Target, SMAD specific E3 ubiquitin protein ligase 2 (SMURF2): MSNPGGRRNGPVKLRLTVLCAKNLVKKDFFRLPDPFAKVVVDGSGQCHSTDTVKNTLDPKWNQHYDLYIGKSDSVTISVWNHKKIHKKQGAGFLGCVRLLSNAINRLKDTGYQRLDLCKLGPNDNDTVRGQIVGKCGT

Starting binder, a 67-residue helical minibinder: NEEQEEFEELFAGMSDEEAERMLMRLFEALLNTKDPARKARLRRMLRVLLGEDVDEAFERYLKRIAQ

The two are predicted to dock like this:
Amino acid sequence: MSNPGGRRNGPVKLRLTVLCAKNLVKKDFFRLPDPFAKVVVDGSGQCHSTDTVKNTLDPKWNQHYDLYIGKSDSVTISVWNHKKIHKKQGAGFLGCVRLLSNAINRLKDTGYQRLDLCKLGPNDNDTVRGQIVGKCGT
Amino acid sequence: NEEQEEFEELFAGMSDEEAERMLMRLFEALLNTKDPARKARLRRMLRVLLGEDVDEAFERYLKRIAQ
């Protein structure tokens, strides 16, 4: 019989729902993006991608992933324009949310959350707008 | 398709700003051209540069010039 409370050594399963994004940046006047989201568990490199939604600043995906999260792992959810991912490294970036382990613990089992999308880093000159909506839980 | 490849080469290397300016010119031409064959060629050029449905983007163009 296993002792479920005996250790922190294995990853914990977490079910992530990536519901939608809203008010994404419109970088071009004529061309709307084809947004999709990537989910990466930074410690292990687990990676998932949503389907792409064509021609919208307000994509709805409603897609679910099982993530296996170690105690110190973080999760990065990033949004990309599928029309531009072939052009050059980093092209098509629309914003991201990085959830450190303490944020994951605080947010799990609390229902849907609306989180502001951010730049990749402080020296990144990309304009980012909008929010991503999702939830995570056991 | 040889024509699509020619358009892709023509537009290769455009910055986003250059592509948006070209789209403005192509939509203006589409609006002002009456010859069906020239309209069809313009629509094929637009589709390559837009990467999406031409009519949806044309509606945005028409709303912009009506302001």

The site is made of loops. Target residues K26 to L32 present two neighboring phenylalanines, F29 and F30, amid mostly basic side chains, with K54, N55, K83, K84 and K87 nearby. The starting binder meets this surface mainly with helices 2 and 4. All structures and effects described here come from a prediction model, and real binding may differ. Each variant is built on, and compared with, the best design so far, called the reference.

The first variant is L49H+R60L. Binder L49, in helix 3, grazes target R31, while R60, in helix 4, hydrogen bonds to the backbone of target F30 but lies near the like-charged K26. The variant's predicted affinity increases, and it becomes the reference. H49 packs against target R31 and makes a backbone hydrogen bond with it, and L60 rests on F29. Trading a repelled charge for nonpolar contact plausibly helps, though the two substitutions cannot be separated.

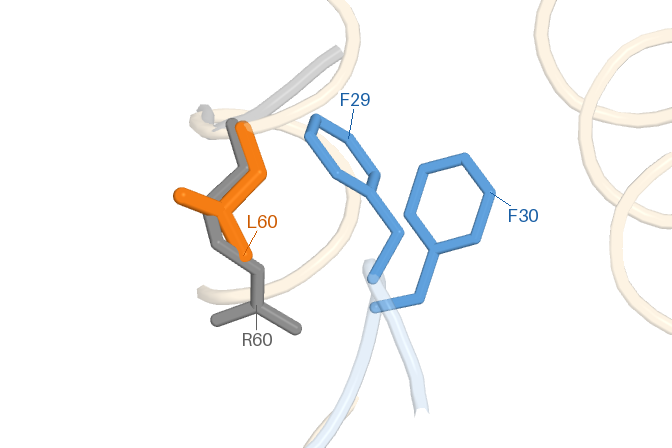
R60L beside target F29 and F30, with the old binder laid onto the new pose, the old side chain gray, the new one orange and target residues blue. Each close-up shows one of several predicted models, with close polar atoms joined by dashes; the discussion ignores those that don't recur across predictions.

H49Q+Y61F changes that histidine against target R31, along with a helix 4 tyrosine that now only brushes target F29 and F30. One would expect this variant to bind more weakly than the reference, which stays. The model cannot place it confidently, so there are no new contacts to tell us which substitution is responsible.

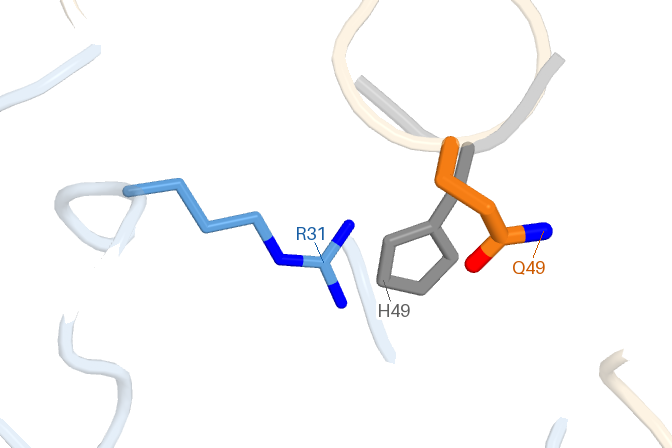
H49Q near target R31, with the variant laid onto the earlier pose.

L23K+A57G alters two binder residues that pack against target F30, from helices 2 and 4 respectively. Following these substitutions, the binder is predicted to hold the target far less tightly, and both are dropped. No reliable pose emerges. A lysine beside a phenyl ring, on an already basic loop, is a reasonable suspect, but this pair alone cannot establish that.

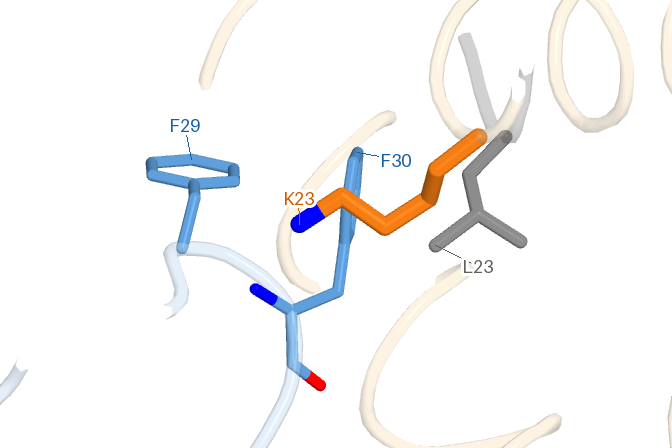
L23K near target F29 and F30, with the variant laid onto the earlier pose.

E56Q+E59R+L60F lies entirely in helix 4. Neither glutamate has a stable target contact, and L60 touches target F29. After these substitutions the binder likely binds tighter in the model, and all three carry forward. F60 spans target K26, F29, F30 and L32, Q56 packs against L32, and R59 stays clear of the target. The broad ring probably covers this patch better than leucine does, although its contribution is not isolated.

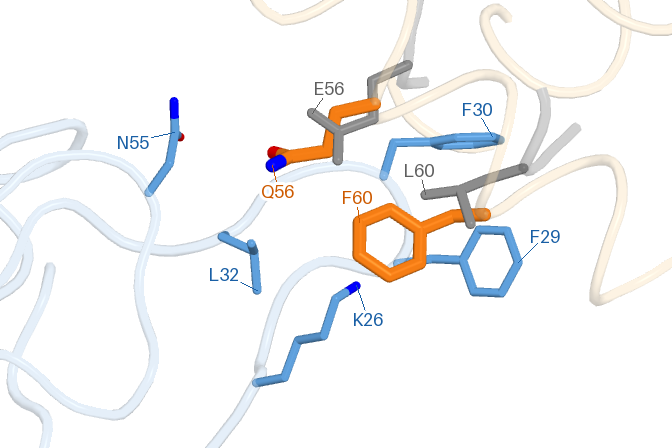
L60F and E56Q with target K26, F29, F30, L32 and N55.

In A57G+R64W, the alanine sits against target F30 and the arginine, further along helix 4, against F29. The pair is predicted to favor complex formation and enters the reference. G57 makes a backbone-to-backbone hydrogen bond with target F30, presumably because removing the methyl group lets the chains approach. W64 takes over the contact with F29, offering an aromatic face in place of a positive charge. Glycine is evidently acceptable here, which strengthens the suspicion of L23K in the earlier pair.

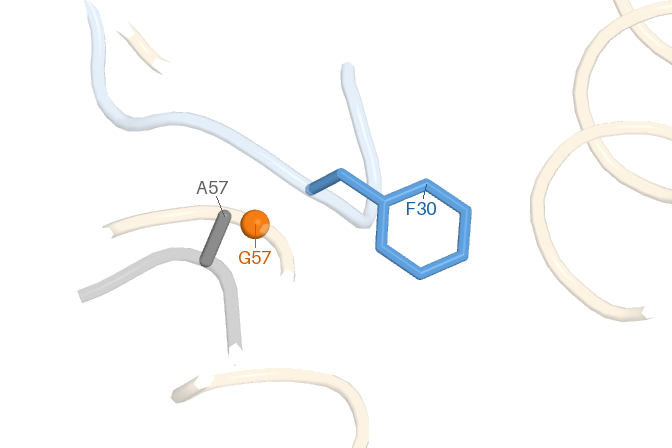
A57G beside target F30.

A19E+H49L changes a helix 2 alanine with no lasting target contact and restores the original leucine at 49, where histidine by now only grazes target R31. Applied to this binder, it yields a tighter predicted complex and the new reference. E19 forms a salt bridge with target R31, while L49 touches that arginine as lightly as the histidine did. Charge complementarity is the likelier explanation, and the histidine appears dispensable.

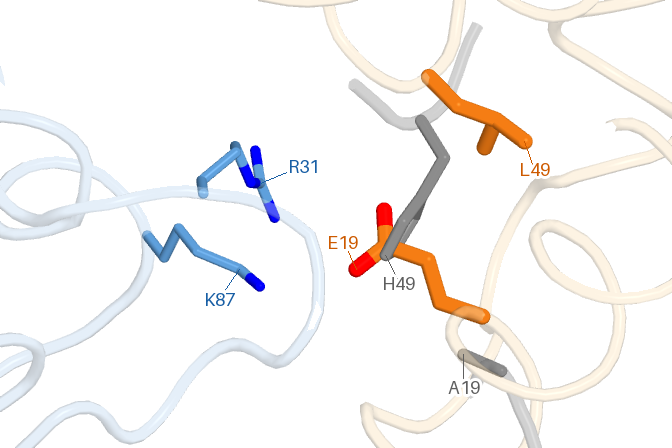
A19E and H49L with target R31 and K87.

E19K+L23E+F27L changes three helix 2 residues: the glutamate paired with target R31, and two hydrophobic side chains on target F30. The variant's computed affinity falls sharply, and it is set aside. Its pose is too uncertain to read. Any of the substitutions could contribute, since together they turn an attraction into a repulsion, bring a charge up to F30 and remove an aromatic partner.

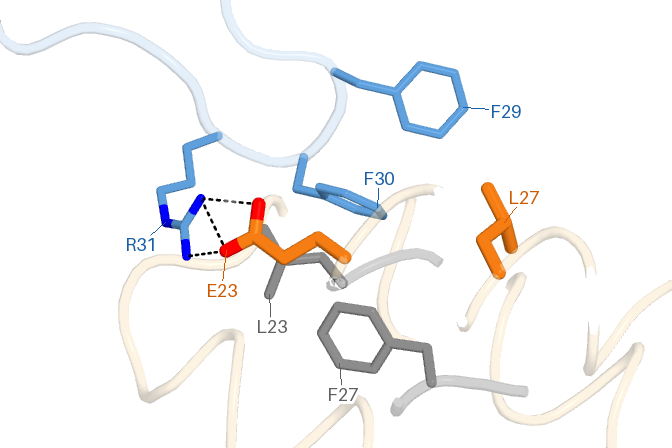
L23E and F27L with target F29, F30 and R31.

R21A+L23Q+E52D involves a helix 2 arginine that makes no steady contact, the leucine on target F30, and a loop glutamate that skims target K54. One would expect this variant to bind about as tightly as the reference, which is retained. Q23 still packs against target F30, while A21 and D52 have no steady partner. Binder E20 gains a hydrogen bond to the backbone of target F29. Position 23 thus seems able to accept a neutral polar side chain.

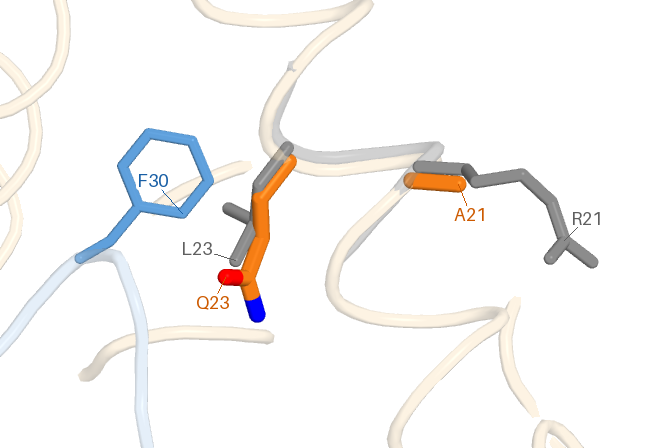
L23Q and R21A, with target F30.

L23Q+M45Q pairs the same change at the leucine on target F30 with one at a helix 3 methionine that does not engage the target. Following it, the modelled binding is much weaker, and the reference stands. Q23 still reaches F30, but the pose shifts, and binder Q56 loses its packing on target R31 and its hydrogen bonds to N55 and the L32 backbone. Because L23Q was just tolerated in other company, M45Q is the stronger suspect, perhaps through an effect on the binder's own fold.

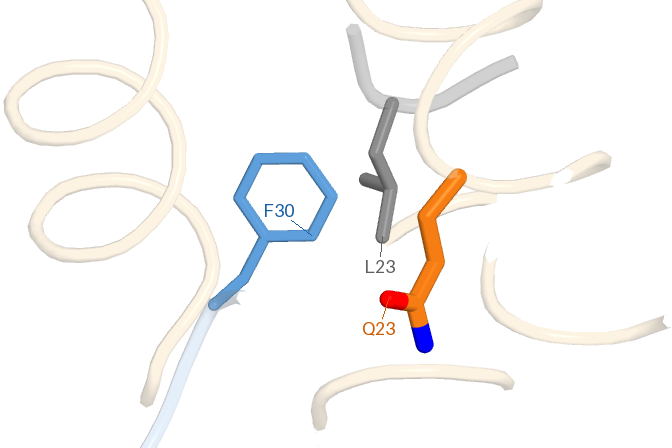
L23Q beside target F30.

L23W+M24W enlarges adjacent helix 2 residues, the leucine on target F30 and a methionine touching both F29 and F30. After this change the binder likely binds far more loosely, according to the model, and it is not kept. The pose moves: W23 still meets target F30, but W24 has no stable contact and binder F27 comes off F30. Two indole rings are probably too bulky for the space around that phenylalanine.

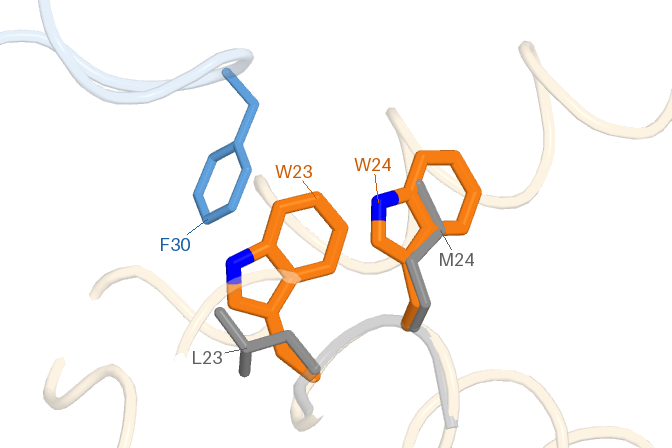
M24W and L23W near target F30, with the old binder laid onto the new pose.

L23Q+L31H again replaces the leucine on target F30, this time with a second helix 2 leucine that has no steady target contact. The combination is predicted to favor complex formation and becomes the reference. Q23 keeps the contact with F30, and H31 gains none. Binder E20 now packs on target F30 and hydrogen bonds to the F29 backbone, despite coming close to the like-charged D28. That closer fit may help, but the hydrogen bond also appeared with R21A+L23Q+E52D without a net gain, so the contacts explain this only partly.

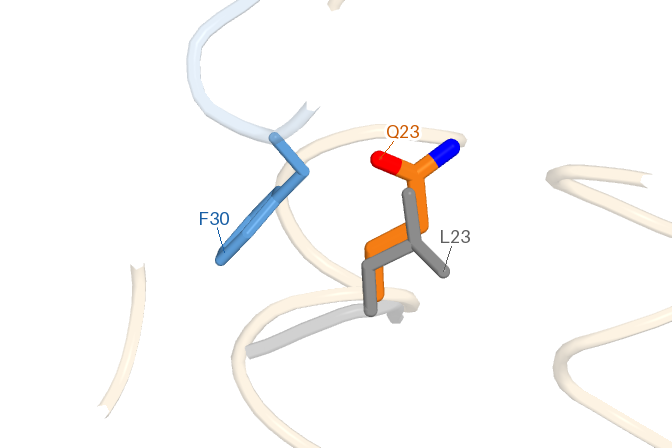
L23Q next to target F30.

K39R+K63R exchanges lysines in helices 3 and 4, neither in steady contact with the target. It yields a binder predicted to be roughly equivalent to the reference, which is unchanged. The arginines do not engage the target either, as one might expect of charge-preserving changes outside the interface.

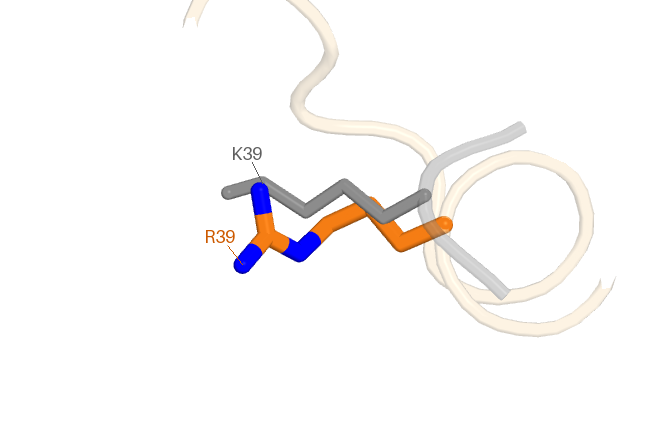
K39R, with no target residue close enough to draw.

F7E+M45Q replaces hydrophobic residues in helices 1 and 3, both without stable target contacts. The variant's predicted affinity decreases, and it is discarded. Neither new side chain engages the target, so the contacts offer no explanation. Both variants containing M45Q have fared worse, which suggests that this methionine helps hold the helices together, though it has not been changed alone.

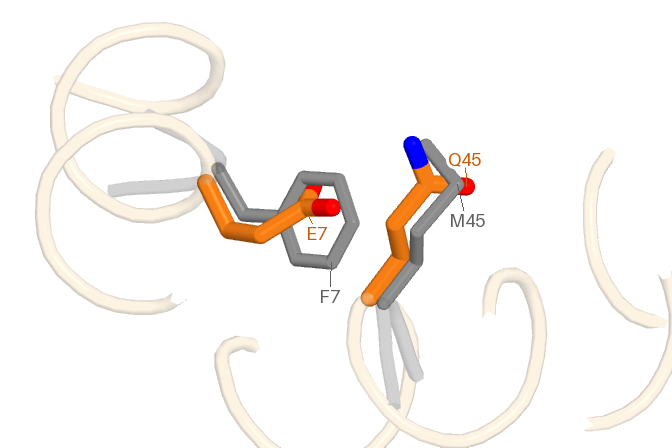
F7E and M45Q, with no target residue close enough to draw.

L49Y+F60V changes the leucine that grazes target R31 and the phenylalanine now lying across target K26, F30, R31 and L32. One would expect far weaker binding from this variant, so the reference remains. Y49 makes a backbone hydrogen bond with target R31, but V60 reaches only F29 and F30, and binder E20 loses its hydrogen bond to F29 and its packing on F30. Valine probably leaves too much of the patch uncovered, consistent with the earlier gain when position 60 grew.

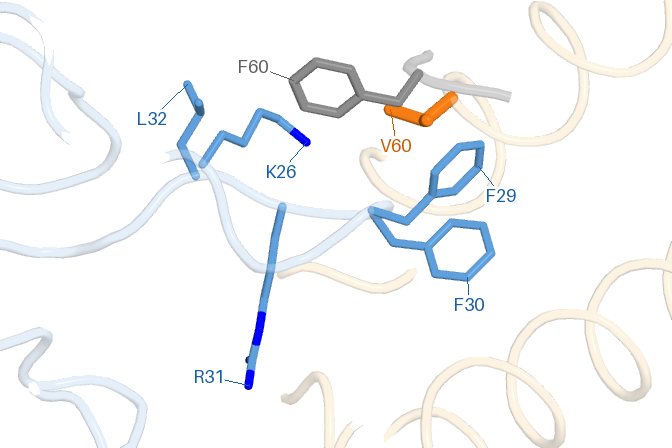
F60V with target K26, F29, F30, R31 and L32.

Q23M+M24W revisits the glutamine on target F30 and the methionine on F29 and F30. With these substitutions the binder is expected to bind much less tightly, and neither is adopted. Both new side chains keep their predecessors' partners, yet binder E20 loses its packing and hydrogen bond with target F29, and binder D53 no longer packs on R31. M24W is common to two large losses, suggesting that tryptophan here keeps the loop from seating properly.

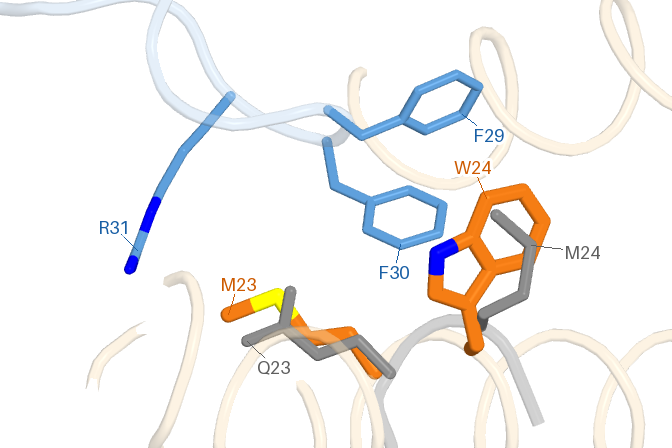
M24W and Q23M with target F29, F30 and R31.

D35S+W64Y alters a binder loop aspartate with no steady target contact and the tryptophan on target F29. After this change the modelled complex is likely much looser, and the reference is kept. Neither S35 nor Y64 holds a contact, and binder E20 loses its hydrogen bond to the F29 backbone. Binder F60 picks up F29, apparently without compensating. Tyrosine may lack the reach of tryptophan or arginine, though a structural effect of D35S cannot be excluded.

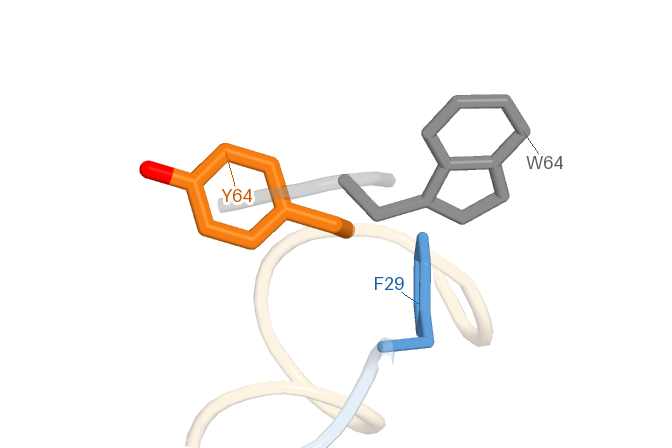
W64Y near target F29.

E6A+E20Q+E52D changes three binder glutamates. E6, in helix 1, has no stable contact, and E52 skims target K54. E20 packs on target F29 and F30 and hydrogen bonds to the F29 backbone, close to D28. The combination is predicted to strongly disfavor complex formation and is dropped. Q20 retains only the packing on F29, while A6 and D52 have no steady contact. Since E52D was tolerated in an earlier combination, E20Q is the leading suspect: the carboxylate's backbone hydrogen bond may be worth more than the repulsion from D28 costs.

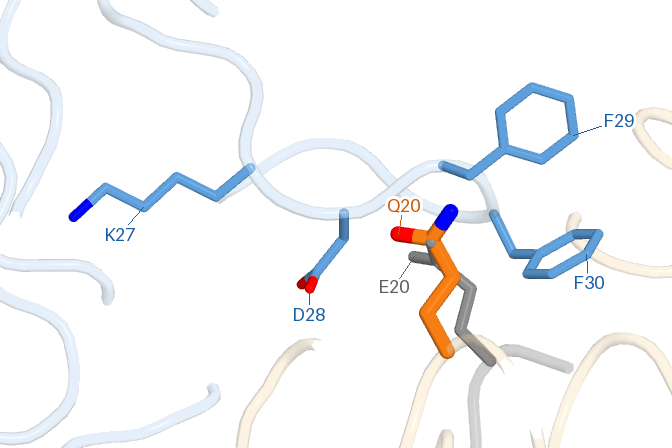
E20Q with target K27, D28, F29 and F30.

The best design overall is the reference established by L23Q+L31H: NEEQEEFEELFAGMSDEEEERMQMRLFEALHNTKDPARKARLRRMLRVLLGEDVDQGFRFYLKWIAQ

It differs from the start by A19E+L23Q+L31H+E56Q+A57G+E59R+R60F+R64W. It is predicted to bind far better than the starting binder, and its interface is modelled with confidence.

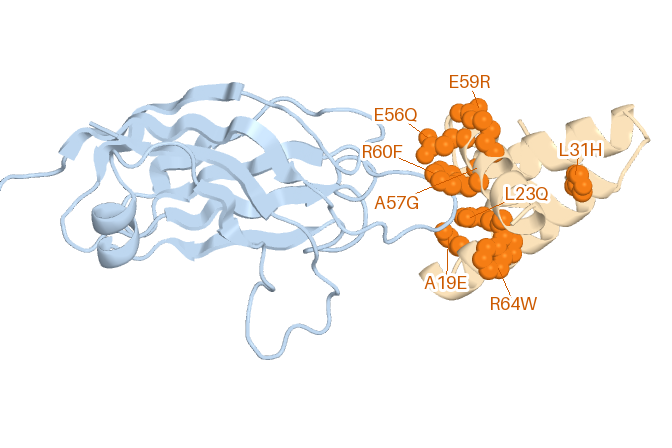
The final complex, with the target pale blue, the binder pale orange and side chains that differ from the start shown as orange spheres.

The predictions favor a binder that encloses target F29 and F30 between helices 2 and 4. On helix 2, that means glutamine or leucine at 23, methionine at 24 and phenylalanine at 27. On helix 4, it means phenylalanine at 60 to cover target K26 and F30 through L32, and tryptophan at 64 against F29. The loop's backbone is best met by glutamate at 20, glycine at 57 and glutamine at 56, which also hydrogen bonds to target N55. Around the rim, acidic side chains suit the target's positive charge: in the final model, binder D16 and E19 pair with target K87, and D53 with target R31 and K83, while binder L50 packs on R31.

The predictions argue against a charge at binder position 23, lysine at 19, tryptophan at 24, smaller side chains at 60 or 64, neutralizing E20, and making M45 polar. Each of these was tested alongside other substitutions, so the individual preferences remain inferences.